The target is a DUF2808 domain-containing protein from Cyanobacteriota.

Target sequence: MKKLIYTVTFTLFLASSVTTAWAKNPNDAKFSHLGNSAAVPNIARIPDATHKFDVHVQGKALSELAIDLPEGISINKGIEVQNKLGQKIPTTVSINNKKATVAFSEPIVPGTTISIRMKVVNTPDYKETWHYPVSVKKVGMKEAIPLGLARIQTYGG

Starting binder sequence: GESEEEYYQRLVAKIIRAVEAEVEALEKKAERRSSSYRRWVEKQKRFLKYMKEDKDNDPEALLEWYVNFVQALAQ

In silico complex, binder last:
């Protein structure tokens, strides 16, 4: 009732100021969003890189995360998820040529930052910004919410 | 008049209608973009269809989607 009316009014208000808020302080966001990303190492011709990005979980708890794999990318040693202390978070991972799905054994509570680490990634040997579409499934939802594109830069060398 | 449920559904429909044109415009641009970008656009379409069709839809999920959609467009 009040939630419904408030949500619509809040949505219209946010539409006018959302880009500014994200630019200044995305970590204060009310909703889950992508964070820092990197390739380690980030020289394209060096094999066995980890491609990683952060997810800041906000709002409702996170039950599943999906990653679309760009053309030319392969993940050869699975996906590991860590908390801020570097501790492994239990997951079930399914990977094919186009998509990776990460199901969390227990939902990730709001206020948590997790690091998604794609292990032993092979790329072509050239400089590129690799775009990974990321979506998340929240507890109680049947459909995943698109979060955006994780951007992972590799350099020539 | 209008029940709270009917009011909510009308507002959800208005929001979805307002953003559908933007998603269609992205789809046309996606023809010139990477397969990753095209798949990202397809996920936007799928999510909006779900919100239109699911009578138990969550307005917070629509808002969460919209905020991330606008952020991704700014990149």
């Amino acid at each position: 009732m009040k939630k419904l009316i408030y949500t619509v009014t809040f949505t219209l208000f946010l539409a006018s100021s959302v880009t500014t808020a994200w630019a200044k302080n995305p970590n204060d966001a009310k909703f889950s969003h992508l964070g820092n990303s990197a390739a380690v190492p980030n020289i394209a011709r060096i094999p066995d890189a980890t491609h990683k990005f952060d997810v800041h979980v906000q709002g409702k708890a996170l039950s599943e995360l999906a990653i679309d794999l760009p053309e030319g990318i392969s993940i050869n040693k699975g996906i590991e998820v860590q908390n801020k202390l570097g501790q492994k978070i239990p997951t079930t991972v399914s990977i094919n040529n186009k998509k990776a799905t990460v199901a969390f054994s227990e939902p990730i509570v709001p206020g948590t930052t997790i690091s998604i680490r794609m292990k032993v990634v092979n790329t072509p040997d050239y400089k590129e910004t690799w775009h990974y579409p990321v979506s998340v499934k929240k507890v109680g939802m049947k459909e995943a919410i698109p979060l955006g594109l994780a951007r992972i830069q590799t350099y020539g060398g | 008049g209008e029940s709270e449920e009917e009011y909510y559904q009308r507002l959800v429909a208005k929001i979805i209608r307002a953003v559908e044109a933007e998603v269609e415009a992205l789809e046309k641009k996606a023809e010139r973009r990477s397969s990753s970008y095209r798949r990202w656009v397809e996920k936007q379409k799928r999510f909006l269809k779900y919100m239109k069709e699911d009578k138990d839809n969550d307005p917070e999920a629509l808002l969460e989607w919209y905020v991330n959609f606008v952020q991704a467009l700014a990149q």

All the structures and binding outcomes here are computed predictions, and none has been measured.

The first round makes E60F and N68K in the binder's third helix. E60 only grazes the target's F31 and K60, while N68 hydrogen-bonds to the backbone of target S32 and rests against L147. In the prediction, the variant behaves as a severely compromised binder, with no reliable pose. Lysine may fit poorly where a short amide meets the backbone, but either substitution could be responsible. The starting design remains the parent.

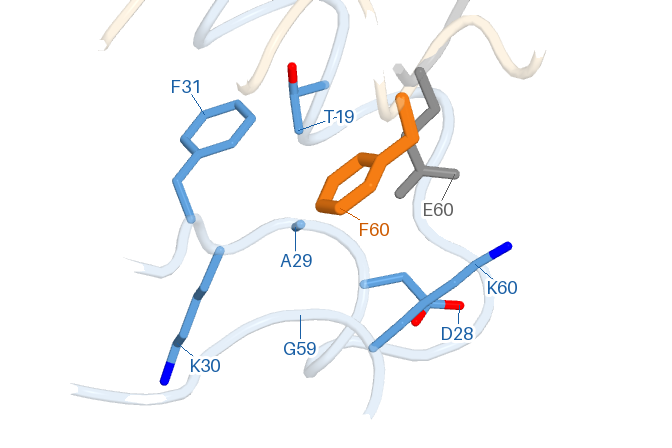
E60F near target F31 and K60, with the old side chain in gray, the new one in orange and target residues in blue. In every panel, a dashed line is a polar contact in that particular model; the discussion ignores those that don't recur across predictions.

Round 2 makes A72E, further along the same helix, where the alanine has no consistent contact with the target. My read of the prediction is a large gain in affinity. The glutamate lies against target G148 and L149, hydrogen-bonds to the L149 backbone and forms a salt bridge with R151. Binder Y50 and Q75 also pick up packing, on target K142 and R151 respectively. Glutamate seems to have both the reach and the charge for a site that alanine leaves unused. A72E is carried forward as the new parent.

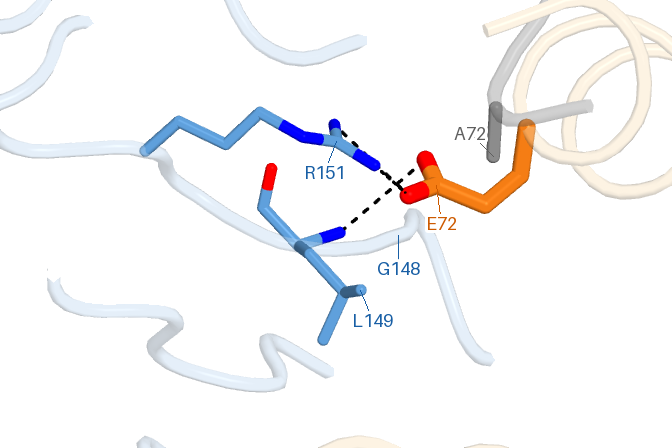
A72E with target G148, L149 and R151.

Round 3 tries E60D, shortening the binder side chain that skims target F31 and K60. Relative to the parent, it is predicted to bind about the same. The aspartate just brushes target T7, and binder R39 loses its contacts with target D68 and the K98 backbone at no apparent cost. Position 60 looks peripheral enough to take either acid. The parent stays.

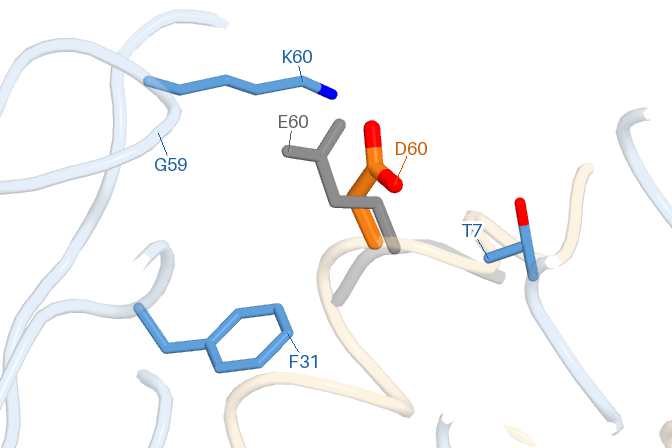
E60D with target T7, F31 and K60.

Round 4 combines S36R and K43E in the second helix. S36 hydrogen-bonds to the backbone of target H131 and packs against H131 and P133. K43 forms a salt bridge with target D68, touches P146 and sits near the like charge of K99. The modelled variant looks like a worse binder than the parent. R36 still engages H131, but E43 now puts an acid beside D68. The pose shifts, and binder W40 loses target P133, though some new packing appears elsewhere. I suspect the charge reversal, but the pair can't be separated, and neither is kept.

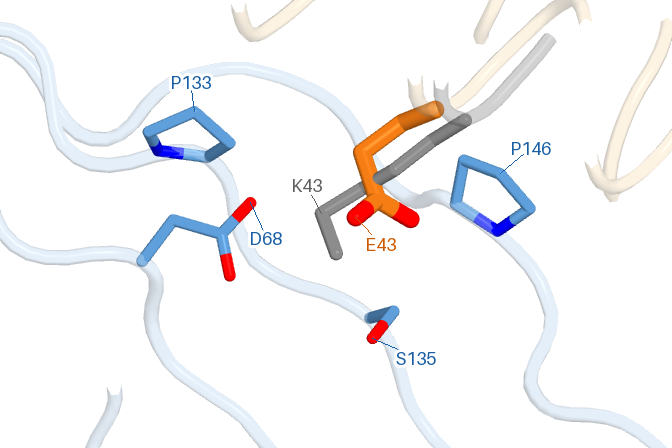
K43E with target D68, P133 and P146.

Round 5 makes Y8E in the first helix, where the tyrosine has no lasting target contact. The variant's predicted affinity stays level with the parent's. The glutamate touches target K3 and hydrogen-bonds to the L4 backbone. Contacts so near the target's N-terminus may be too mobile to add much, and the parent is unchanged.

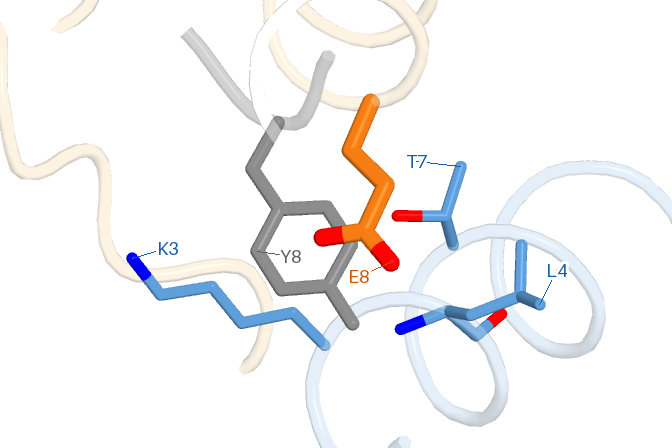
Y8E with target K3, L4 and T7.

Round 6 makes F47W in the second helix, where the phenylalanine sits on target I145 and P146. Applied to the parent, it is predicted to strongly disfavor binding. The tryptophan keeps both neighbors and spreads onto target E143 and A144, but the pose shifts. My inference is that the larger ring can only be accommodated by moving the binder, so touching more residues need not mean fitting better. F47 stays.

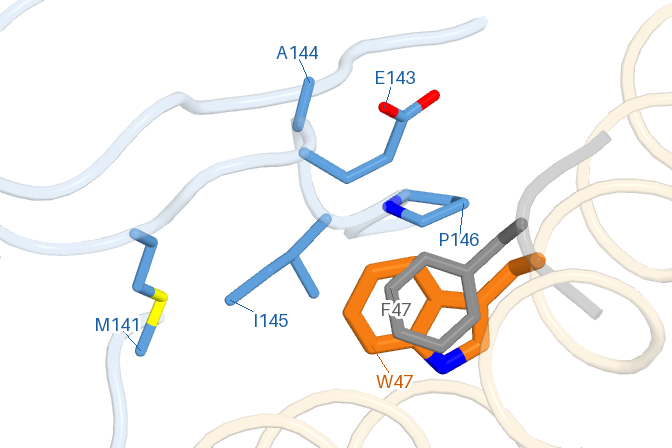
F47W with target E143, A144, I145 and P146.

Round 7 tries R46K next door, where the arginine packs against target E143 and forms a salt bridge with it. In the model, this variant behaves as a binder equivalent to the parent. Lysine makes the same contacts, which suggests that either long, positive side chain will do. The parent keeps its arginine.

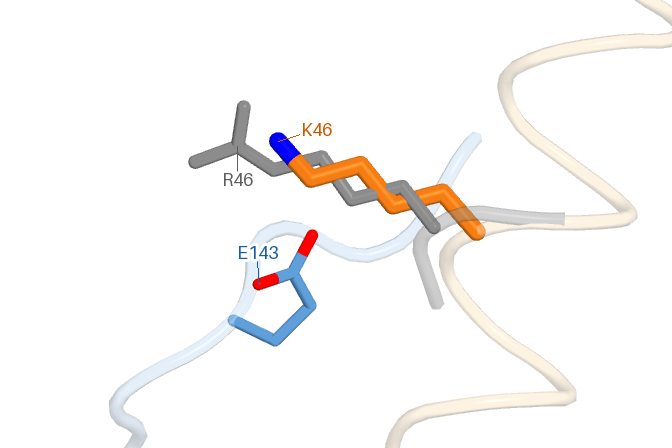
R46K with target E143.

Round 8 makes E64R in the third helix. The glutamate packs against target F31 and I145, hydrogen-bonds to the S32 backbone and pairs with K138. Here I read the prediction as a large loss in affinity. No dependable pose emerges, so there are no new contacts to inspect. Arginine would presumably face the positive charge of K138 and be unable to accept a backbone hydrogen bond as a carboxylate can. The substitution is dropped.

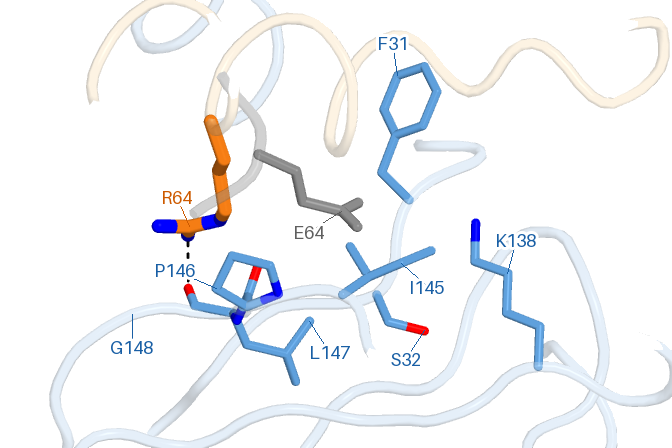
E64R with target F31, S32, K138 and I145.

Round 9 pairs E64K with N68A. Both original residues hydrogen-bond to the backbone of target S32, with E64 also bridging to K138 and N68 resting on L147. Relative to the parent, the pair is expected to bind far worse, and the model cannot place it with any certainty. Another positive charge at 64 fits the previous round's explanation, but alanine also removes the amide at 68, so the blame can't be assigned. The parent stands.

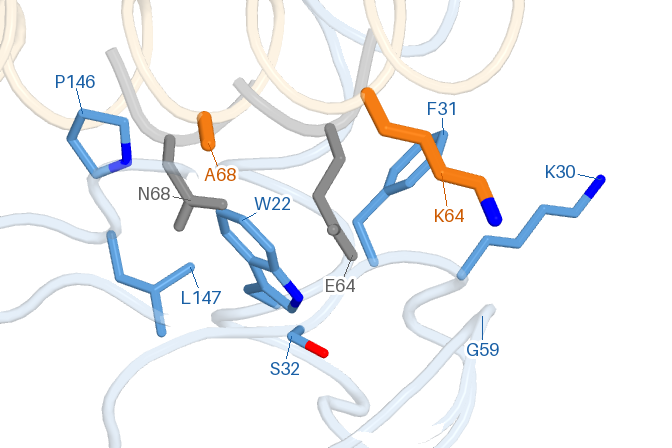
E64K and N68A laid onto the parent's pose, with target F31, S32 and L147.

Round 10 combines F47Y and E72Q. F47 lies on target I145 and P146, and E72 engages G148, L149 and R151. As modelled, this looks like a much worse binder than the parent. Y47 extends onto target E143 and A144, as tryptophan did. Q72 keeps G148 and the backbone hydrogen bond but loses the L149 packing and the R151 salt bridge. New contacts from binder D56 to target K142 and from binder E60 to target K60 apparently don't compensate. Either substitution could contribute, and both are discarded.

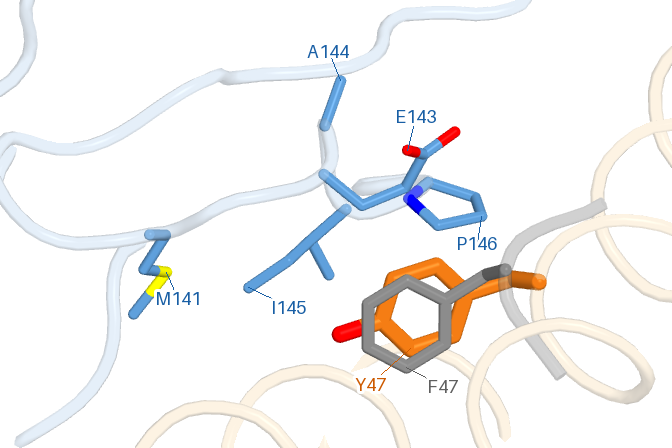
F47Y with target E143, A144, I145 and P146.

Round 11 makes R46A and L63Y. R46 pairs with target E143, while L63, in the third helix, packs against target T11 and F31. The variant's computed affinity sinks far below the parent's. A46 no longer holds any contact, Y63 keeps only F31, and binder V67 loses its own contact with F31. The missing salt bridge, an oversized ring disturbing the hydrophobic packing, or both could explain it. Neither goes forward.

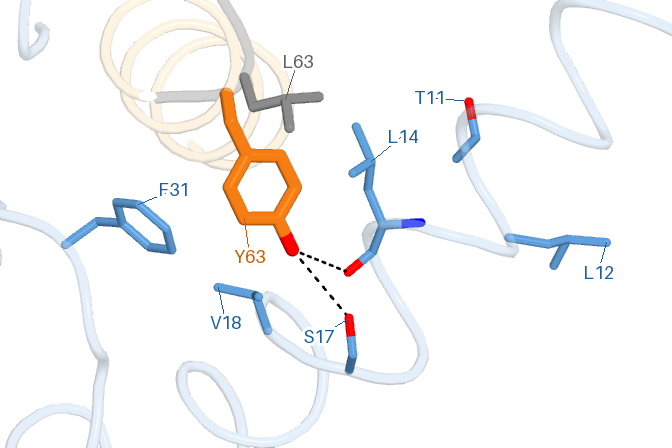
L63Y with target T11, V18 and F31.

Round 12 makes F47V and E64V. Both original residues touch target I145, with F47 also on P146 and E64 on F31, S32 and K138. Applied to the parent, the pair heavily disfavors binding in the prediction, and no credible pose is found. Valine is probably too short to replace the ring at 47, and it has no polar group to offer at 64. Their separate costs are unknown, and the parent remains.

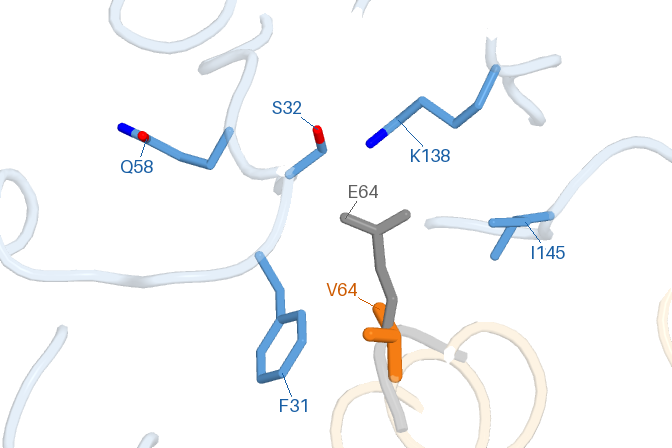
E64V laid onto the parent's pose, with target F31, S32, K138 and I145.

Round 13 tests N68M alone, replacing the binder amide that contacts the target's S32 backbone and L147. The variant is predicted to behave as a badly compromised binder. Methionine keeps L147 and reaches target W22 and H33, but the hydrogen bond is gone. Extra nonpolar contact seems a poor trade for satisfying that backbone, a reading that also fits the paired variants with lysine or alanine here. N68 stays.

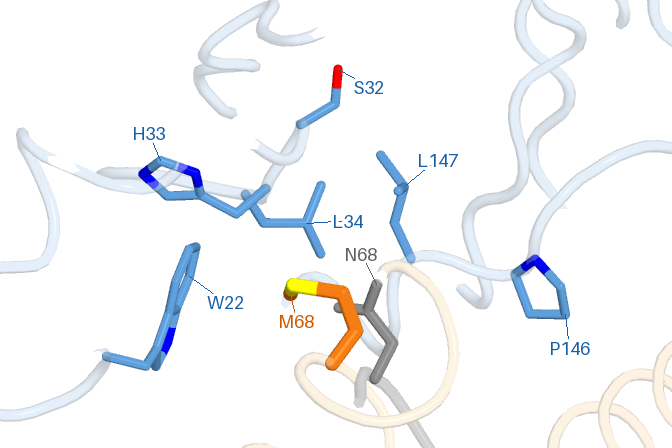
N68M with target W22, S32, H33 and L147.

Round 14 makes R39H in the second helix. The arginine leans on target D68 and hydrogen-bonds to the K98 backbone. My read is that predicted affinity hardly changes. The histidine makes only glancing contact with target D68 and P133, and the pose shifts. As in round 3, R39's contacts seem dispensable, so the loss of its K98 hydrogen bond in several poorer variants probably doesn't explain them. The parent is retained.

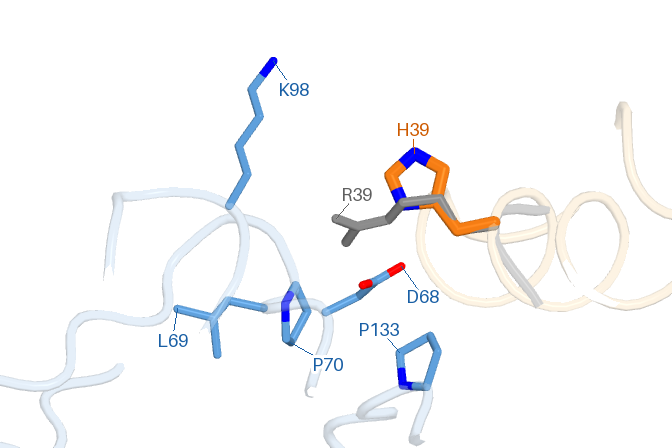
R39H with target D68, K98 and P133.

Round 15 makes D58K in the loop before the binder's third helix, where the aspartate forms a salt bridge with target K60. Relative to the parent, it probably binds the same, according to the model. The new lysine sits near K60, like charge to like, so the contacts don't account for the result. Perhaps side chains on two loops can move apart and let water screen them. The parent keeps D58.

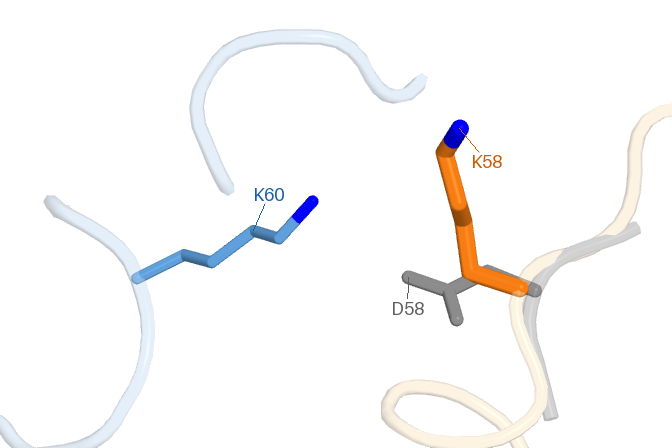
D58K with target K60.

Round 16 makes Q75D at the binder's C-terminus, where the glutamine packs against target R151 and hydrogen-bonds to it. In the prediction, the variant looks like a worse binder than the parent. The aspartate forms a salt bridge with R151 but gives up the packing. Since binder E72 already pairs with that arginine, another acid may add less than the longer, neutral side chain does. Q75 stays.

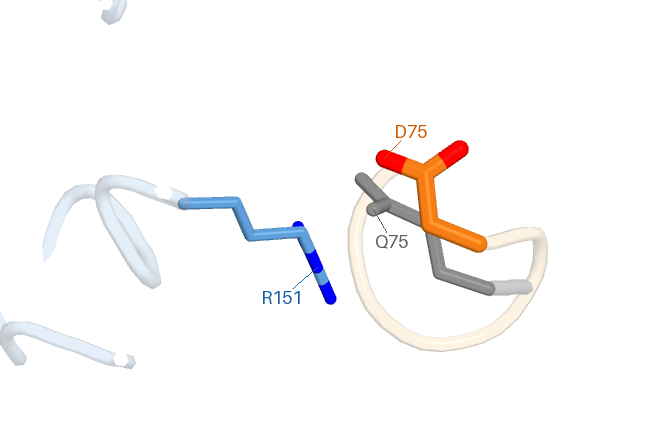
Q75D with target R151.

Round 17 tests E72Q by itself, changing the glutamate that contacts target G148, L149 and R151. Its predicted affinity falls below the parent's. Glutamine again holds G148 and the L149 backbone but loses the salt bridge and the L149 packing, while binder N68 gains contact with target H33. The two side chains are nearly the same shape, which points to the charge as important. The drop is smaller than in round 10, suggesting that F47Y added a cost there. E72 is retained.

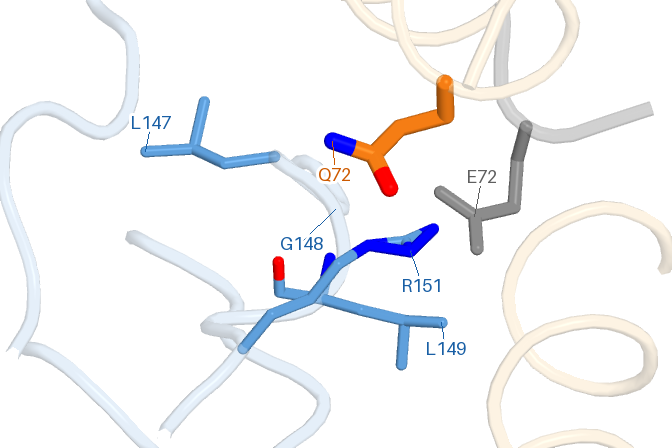
E72Q with target G148, L149 and R151.

Round 18 combines Y8S and S36Y. Y8 has no stable target contact, while S36 hydrogen-bonds to the backbone of target H131 and touches H131 and P133. Applied to the parent, the pair is predicted to favor binding. S8 only skims target L4 and I5. Y36 gives up the hydrogen bond and packs against H131 and L149, and both it and binder W40 lose P133. The ring's cover of L149 is a plausible source of the gain, but neither substitution is tested alone. Both are carried into the new parent.

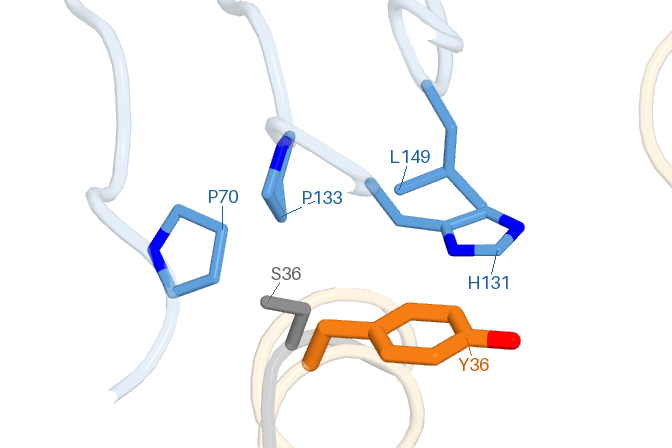
S36Y with target H131, P133 and L149.

Round 19 makes A61F early in the third helix, where the alanine touches target M141. As computed, the variant behaves as a greatly compromised binder. The phenylalanine contacts both M141 and I145, and binder Q75 gains a hydrogen bond to target R151, while binder V67 loses target V18. Those changes alone hardly explain so large a drop, though the ring may wedge into a space better suited to a methyl group. A61 stays.

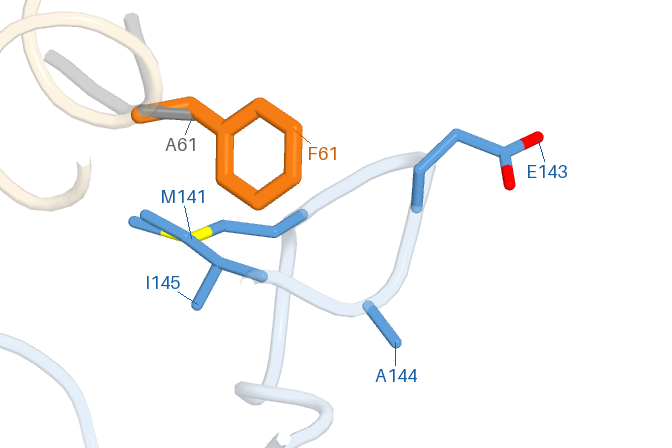
A61F with target M141 and I145.

The best design overall is the one from round 18, carrying Y8S, S36Y and A72E. It is predicted to bind far better than the starting design, and its interface is modelled with confidence.

Final binder sequence: GESEEEYSQRLVAKIIRAVEAEVEALEKKAERRSSYYRRWVEKQKRFLKYMKEDKDNDPEALLEWYVNFVQELAQ

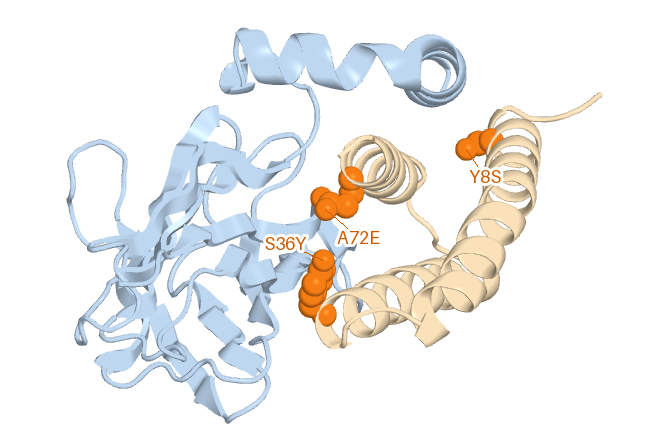
The final complex, with the target in pale blue, the binder in pale orange and the side chains that differ from the start as orange spheres.

The predictions favor a binder whose second and third helices cover the target from M141 to R151, with polar groups placed against exposed backbone. They favor glutamate at binder position 72, for the target's L149 backbone and R151, and at 64, for the S32 backbone and K138. Asparagine at 68 also meets the S32 backbone, and glutamine at 75 suits R151 better than aspartate. On the nonpolar side, they favor phenylalanine at 47 over target I145 and P146, and a small residue at 61 against M141.

With evidence only from paired substitutions, they also lean toward tyrosine at binder position 36 beside target H131 and L149, leucine at 63 by F31, and lysine at 43 opposite D68. Either arginine or lysine serves at 46 opposite target E143. Binder positions 8, 39, 58 and 60 each tolerate the single substitution tried.

The changes to avoid, on these predictions, are a positive charge at binder position 64, neutralizing 72, trading the amide at 68 for a hydrophobic side chain, and adding bulk at 47 or 61, even when it touches more of the target.